User: The target is a FeoA-like ferrous iron transporter protein from Gammaproteobacteria, and the binder is an antibody Fv.

Target sequence: MKTQNITQAFPLAMASQGEWVKIDRVVGGKNLFKRLIAMGLIEETELQVLQRQKGNGIVVARGETRLALGIGMANKIMVVPIEEN

Starting Fv: VH: DVQLQESGPSLVKPSQTLSLTCSVTGDSITSYTWSWIRKFPGNRLEYMGYVSGGRTLHYNPSLKSRISITRDTSKNQYYLDLNSVTTEDTATYYCANKSAEYWGQGTLVTVSA VL: DIVLTQSPATLSVTPGNSVSLSCRASQSVDLNLHWYQQKSHESPRLLIKYVSLSESGIPSRFSGSGSGTDFTLSINSVETEDFGMYFCQQSKTDPRTFGGGTKLEIK

Backbone model:
Amino acid sequence: MKTQNITQAFPLAMASQGEWVKIDRVVGGKNLFKRLIAMGLIEETELQVLQRQKGNGIVVARGETRLALGIGMANKIMVVPIEEN
Amino acid sequence: DVQLQESGPSLVKPSQTLSLTCSVTGDSITSYTWSWIRKFPGNRLEYMGYVSGGRTLHYNPSLKSRISITRDTSKNQYYLDLNSVTTEDTATYYCANKSAEYWGQGTLVTVSA
Amino acid sequence: DIVLTQSPATLSVTPGNSVSLSCRASQSVDLNLHWYQQKSHESPRLLIKYVSLSESGIPSRFSGSGSGTDFTLSINSVETEDFGMYFCQQSKTDPRTFGGGTKLEIK
């Protein structure tokens, strides 16, 4: 049987500066979820981490849009790396 | 207008490997996370796993190490291999994206001696 | 695994009447609950995602509500093309799971 490495989703808050990621899922309650939908941060959305801020906040690019996220929100967005093609 | 089509054998003997192909048209397979979902007799649906690009993100623990989902970007296809099948693996197999917004037509695979 | 329990198992309705289908999760899935329709000899079709967001092309008579562990799919003024199986599906925790289904049939 083949053994294959499993890529685990991880919080956006833990992504490295410059990294390209894709949203795997969003966890949390109704109010957080509504805010994330309004910001376009839903499953399969591609993001690039632009910078990591002191206090574990993060700035990401969604296409041409830049979004500043606090650690609470960034910990609720689970992401996976985008593979180079 | 993404379309998915399953292909492969309809009959597999116990202990063999079930191998299915999902052919994708209308977009590149690199644009989505892809999955296999199966429907057993009696209407029980089961997510088998999903992959993004060359990365396996999840295999259902019920399948343990029997499952492999792979891809060929040049053919715009992804594949299911399920090893060591038993009659309990008899089901209709669907390819789908992870969000299950797009589904193939489904292919019935019967595991029988 | 998160178990989704759908009730009733079978729902008989005269076209024109309204119905509600229940899905209950064994633990909270927040808003990560989706509804599918599957007619005989067809593939499942996504109707409602994230509890209440209608997929493109879905008739407005379909609506969803709920949160956490209790969810409802409502069909106002059922039409003959609505008969078939309905499944809920959660996407919060892997493995993603489906409910056992509710069969909507003509009374």

Where is the site?

Expert: It spans a helical stretch around target Phe33, strands carrying Asp24 and Glu44, and loops near both termini. Numbering runs sequentially along each chain, not by an antibody scheme. All structures and binding outcomes here are computed, and none is measured.

User: Is light-chain N32L, in CDR-L1, an improvement or a regression?

Expert: A predicted improvement, so it is carried forward. Asn32 grazes target Val26 and Phe33, while leucine grazes only Val26. Heavy-chain Lys98 also switches a salt bridge from target Glu43 to Glu44. A nonpolar side chain may suit these hydrophobic neighbors, but the contacts don't explain the gain.

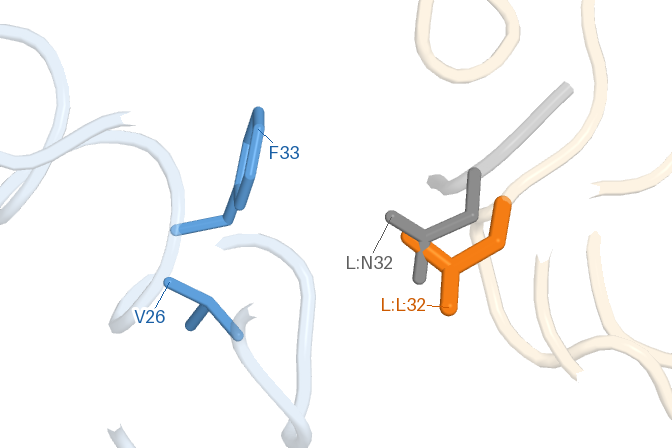
Light-chain N32L near target Val26 and Phe33, with the old side chain gray, the new one orange and target residues blue. Each close-up shows one of several predicted models, with close polar atoms joined by dashes; a bond that most other predictions lack is treated as absent in the text.

User: Is binding gained or reduced with heavy-chain L57T, in CDR-H2?

Expert: Reduced, in the prediction. Leu57 rests against target Thr7 and Val80, whereas the shorter, more polar threonine finds no lasting contact. The binder shifts, and neighboring Arg55 and Thr56 lose packing too, suggesting that leucine helps seat the loop.

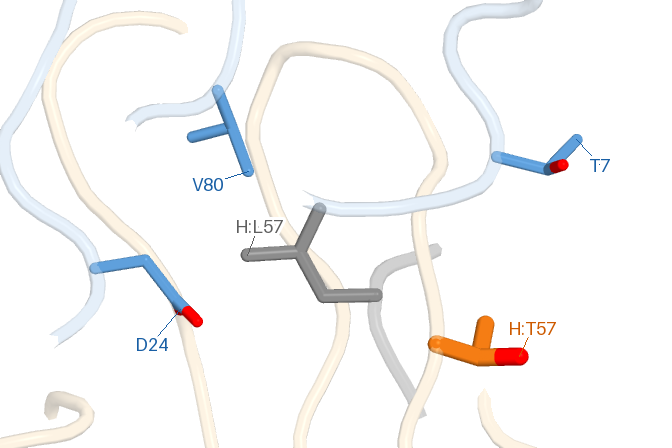
Heavy-chain L57T with target Thr7, Asp24 and Val80.

User: Is heavy-chain G53L, in the same loop, an upgrade or a downgrade?

Expert: A large predicted downgrade. Gly53 skims target Glu83, and leucine merely brushes Pro81. The pose moves, costing heavy-chain Thr33 its hydrogen bonds to target Glu44. The loop may need glycine's small size or flexibility here.

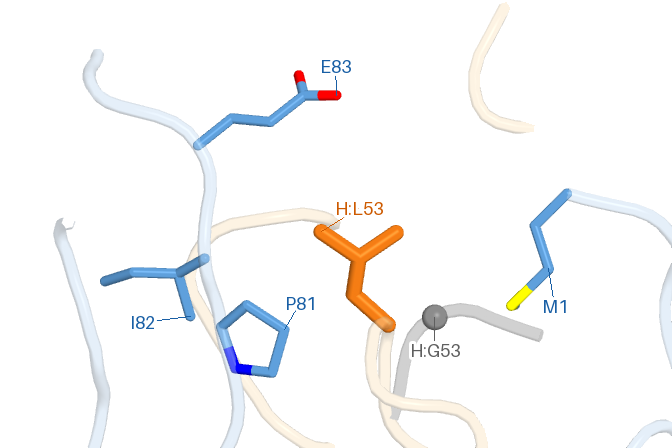
Heavy-chain G53L near target Pro81, Ile82 and Glu83, with the old binder overlaid on the new pose.

User: How does heavy-chain K98R, in CDR-H3, compare with the best design so far?

Expert: It is a predicted regression. Arginine keeps lysine's salt bridges to target Asp24 and Glu44 but drops its hydrogen bond to the Asp24 backbone. Charge alone seems insufficient, and the broader guanidinium group may fit less well.

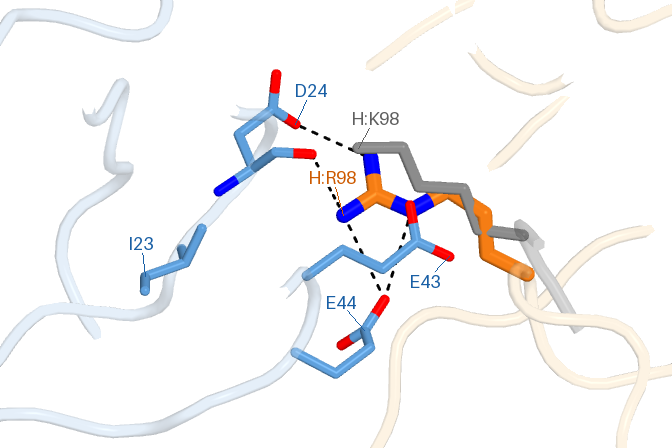
Heavy-chain K98R among target Asp24, Glu43 and Glu44.

User: What happens to binding with light-chain D94P, in CDR-L3?

Expert: Predicted binding is sharply reduced. Asp94 forms a salt bridge with target Arg25, and with proline the binder cannot be placed reliably. Proline removes the charge and constrains the backbone, and either could be responsible.

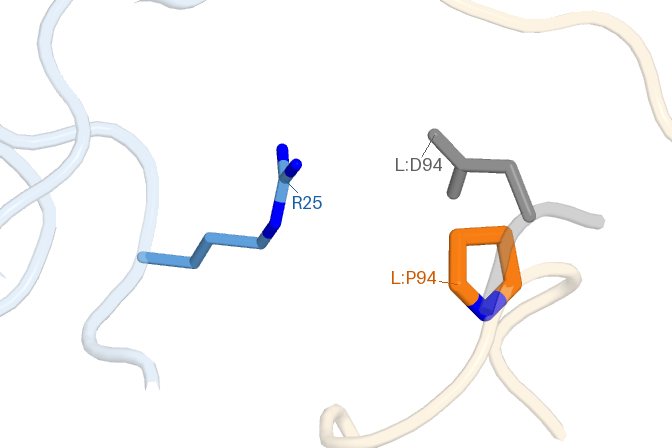
Light-chain D94P beside target Arg25.

User: Is heavy-chain L57T combined with light-chain D30Y an upgrade or a downgrade?

Expert: Neither; it is a predicted sideways move and is not kept. Thr57 again loses leucine's packing, and the pose shifts. In CDR-L1, Asp30 hardly reaches target Gly28, but tyrosine lies against Gly29, Lys30 and Phe33. Since L57T alone fares worse, the ring probably makes up the loss.

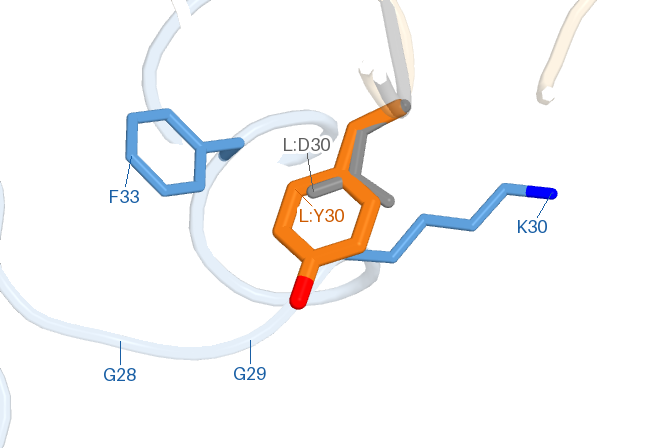
Light-chain D30Y near target Gly29, Lys30 and Phe33, with the old binder overlaid on the new pose.

User: Does heavy-chain T56H, in CDR-H2, improve on the best design so far?

Expert: It is predicted to perform on par, so Thr56 stays. Threonine packs against target Ile6 and shares a backbone hydrogen bond with Thr7. In a shifted pose, histidine instead contacts Thr7, Asp24 and Val80, hydrogen bonding to Asp24. The exchange appears roughly even.

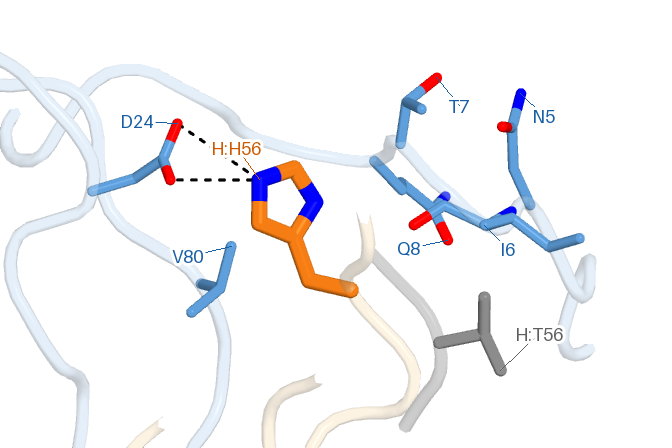
Heavy-chain T56H with target Ile6, Thr7, Asp24 and Val80.

User: Is binding gained or reduced with heavy-chain G54Y plus light-chain D30Y?

Expert: Gained, as modelled, and both mutations join N32L in the best design so far. In CDR-H2, Gly54 offers only a backbone hydrogen bond to target Glu83. Tyrosine lies along Pro81, Ile82 and Glu83 and hydrogen bonds to the backbone of the latter two. Light-chain Tyr30 again covers target Gly29, Lys30 and Phe33.

The binder repositions, giving up heavy-chain Thr56 and Leu57 contacts with target Ile6 and Thr7, while light-chain Leu31 reaches Ile37. This candidate alone cannot divide the credit between the tyrosines.

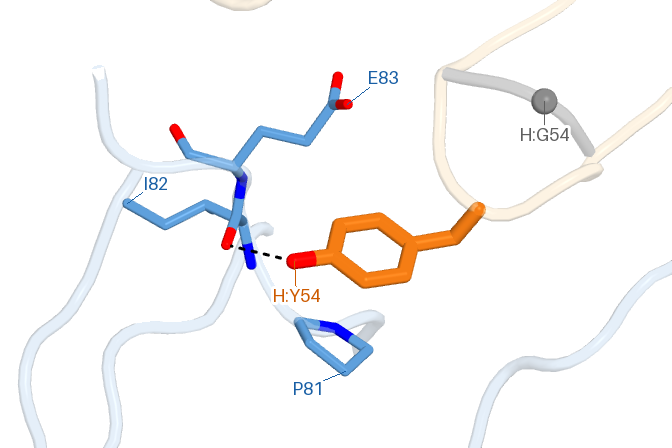
Heavy-chain G54Y along target Pro81, Ile82 and Glu83, with the old binder overlaid on the new pose.

User: Is light-chain Y50V, in CDR-L2, an upgrade or a downgrade?

Expert: A steep predicted downgrade. Tyr50 now sits against target Ile37 and Ile42, and the valine candidate has no dependable pose. Valine is hydrophobic, but probably too short to cover that patch.

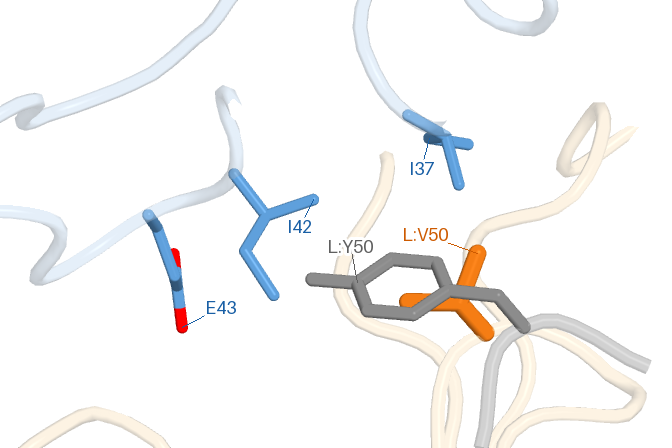
Light-chain Y50V near target Ile37, Ile42 and Glu43.

User: Are heavy-chain T33H and R55F together an improvement or a regression?

Expert: A predicted regression. In CDR-H1, Thr33 hydrogen bonds to target Lys22 and Glu44, while histidine only packs against Lys22 and Asp24. Arg55 grazes target Ile6 and Gln8, and phenylalanine settles against Gln8 and Pro81. The pose moves, breaking the salt bridge from heavy-chain framework Arg71 to target Glu83. The new packing seems not to repay the lost polar contacts, though neither mutation can be blamed alone.

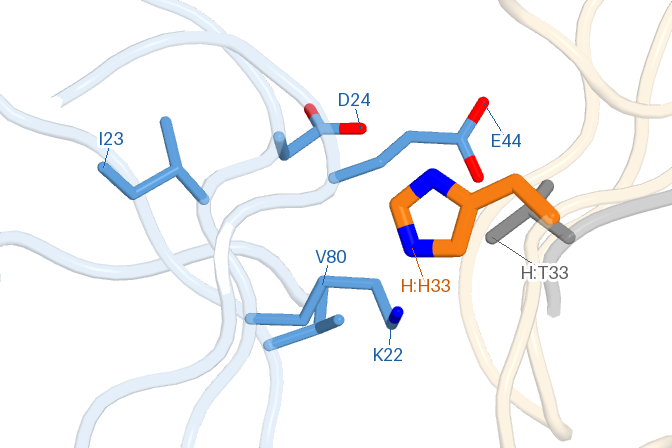
Heavy-chain T33H with target Lys22, Asp24 and Glu44.

User: What does heavy-chain Y54G, restoring glycine, do to binding?

Expert: Predicted binding is reduced. Tyrosine's packing and hydrogen bonds along target Pro81 to Glu83 give way to a faint touch on Glu83, and light-chain Leu31 leaves Ile37. Light-chain Tyr30 is still present, so this isolates a contribution from heavy-chain Tyr54.

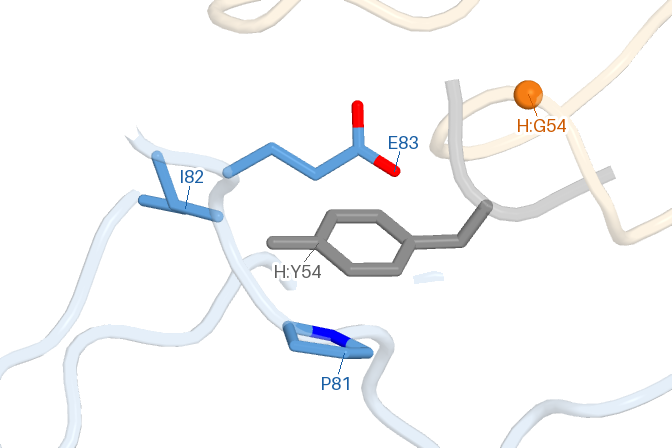
Heavy-chain Y54G beside target Pro81, Ile82 and Glu83.

User: Is light-chain R96H, in CDR-L3, an upgrade or a downgrade?

Expert: A major downgrade in the prediction. Arg96 forms a salt bridge with target Glu43, and histidine leaves the binder without a credible placement. Being shorter and mostly neutral, it is unlikely to sustain that pairing.

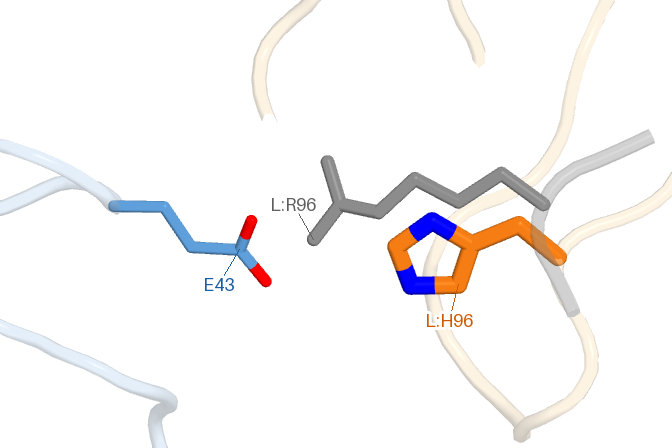
Light-chain R96H beside target Glu43.

User: How do heavy-chain Y54G and K98R fare together?

Expert: They are a large predicted regression. Gly54 gives up tyrosine's hold on target Pro81 to Glu83, and in the shifted pose heavy-chain Arg71 loses Glu83 too. Arg98 retains lysine's salt bridges to target Asp24 and Glu43 but not its packing against Glu44. It also keeps the Asp24 backbone hydrogen bond here, so losing that bond may not be arginine's whole problem. Each mutation is unfavorable alone, and their costs plausibly add up.

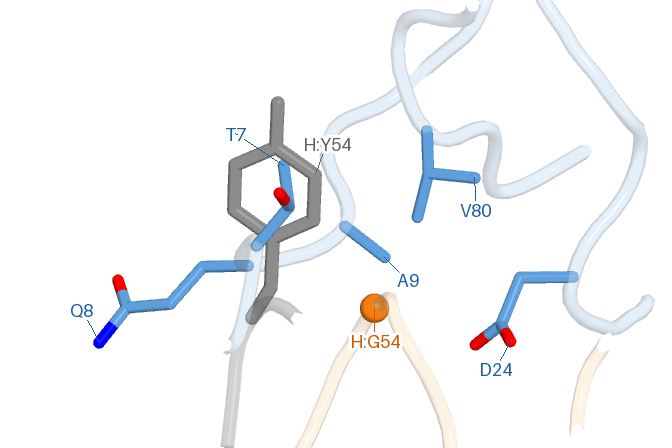
Heavy-chain Y54G near target Thr7, Gln8, Asp24 and Val80, with the old binder overlaid on the new pose.

User: Is binding gained or reduced with heavy-chain K98N and light-chain Y30V?

Expert: Greatly reduced, by prediction, with no trustworthy pose. Asparagine lacks Lys98's charge for target Asp24 and Glu43, and valine lacks Tyr30's broad face for Gly29, Lys30 and Phe33. Either loss could dominate.

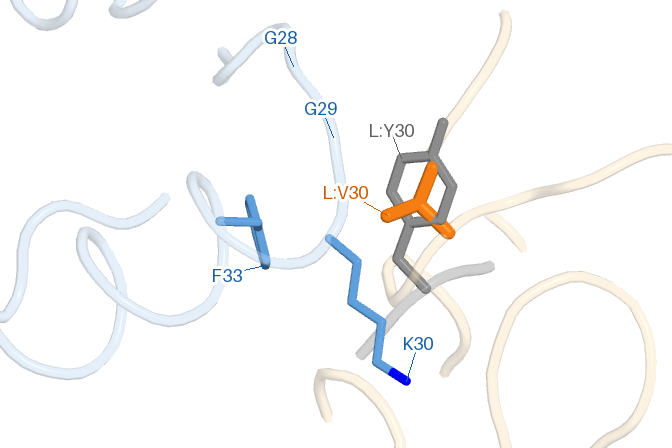
Light-chain Y30V near target Gly29, Lys30 and Phe33.

User: Is heavy-chain T33S with light-chain Y50Q an upgrade or a downgrade?

Expert: A severe predicted downgrade, and the binding position is uncertain. Serine keeps a hydroxyl like the one Thr33 offers target Lys22 and Glu44, while polar glutamine removes the ring that covers Ile37 and Ile42. The Y50V result makes the lost ring a likely cause, but serine's share is unknown.

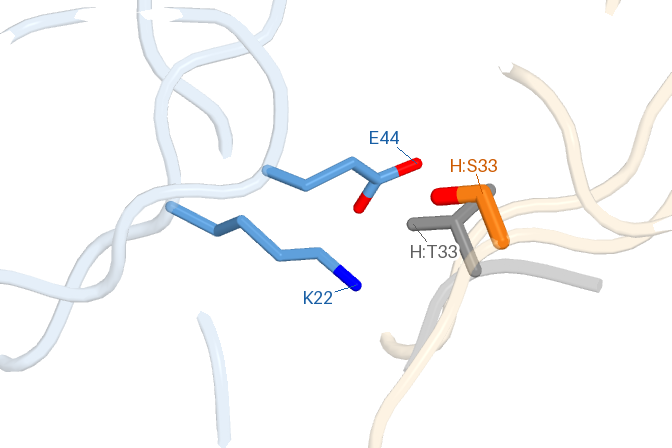
Heavy-chain T33S with target Lys22 and Glu44.

User: Which design is best overall?

Expert: The one carrying light-chain N32L and D30Y with heavy-chain G54Y. It is predicted to bind far better than the start, with moderate confidence in the modelled interface.

Final sequences: VH: DVQLQESGPSLVKPSQTLSLTCSVTGDSITSYTWSWIRKFPGNRLEYMGYVSGYRTLHYNPSLKSRISITRDTSKNQYYLDLNSVTTEDTATYYCANKSAEYWGQGTLVTVSA VL: DIVLTQSPATLSVTPGNSVSLSCRASQSVYLLLHWYQQKSHESPRLLIKYVSLSESGIPSRFSGSGSGTDFTLSINSVETEDFGMYFCQQSKTDPRTFGGGTKLEIK

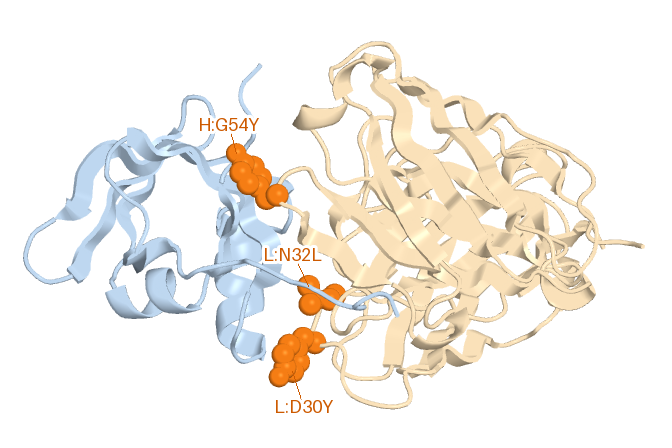
The whole final complex, with the target pale blue, the binder pale orange and side chains that differ from the start as orange spheres.

User: What does this target want from a binder?

Expert: The predictions favor aromatic packing on either side of a polar center. Heavy-chain Tyr54 covers target Pro81 to Glu83, with heavy-chain Arg71 pairing to Glu83. Light-chain Tyr30, Leu31, Leu32 and Tyr50 supply rings and nonpolar side chains for the surface around target Phe33, Ile37 and Ile42, though the support for Tyr30 is indirect.

In the center, target Asp24 and Glu43 favor positive partners, specifically lysine at heavy-chain 98 and arginine at light-chain 96. Heavy-chain Thr33 provides hydrogen bonds to target Lys22 and Glu44, although it is never varied alone.

The predictions argue against shrinking the tyrosines at heavy-chain 54 or light-chain 50, replacing those positive residues, or putting leucine at heavy-chain 53, threonine at heavy-chain 57 or proline at light-chain 94. The last two lessons come from an earlier pose, and the Asp94 salt bridge is absent from the final model.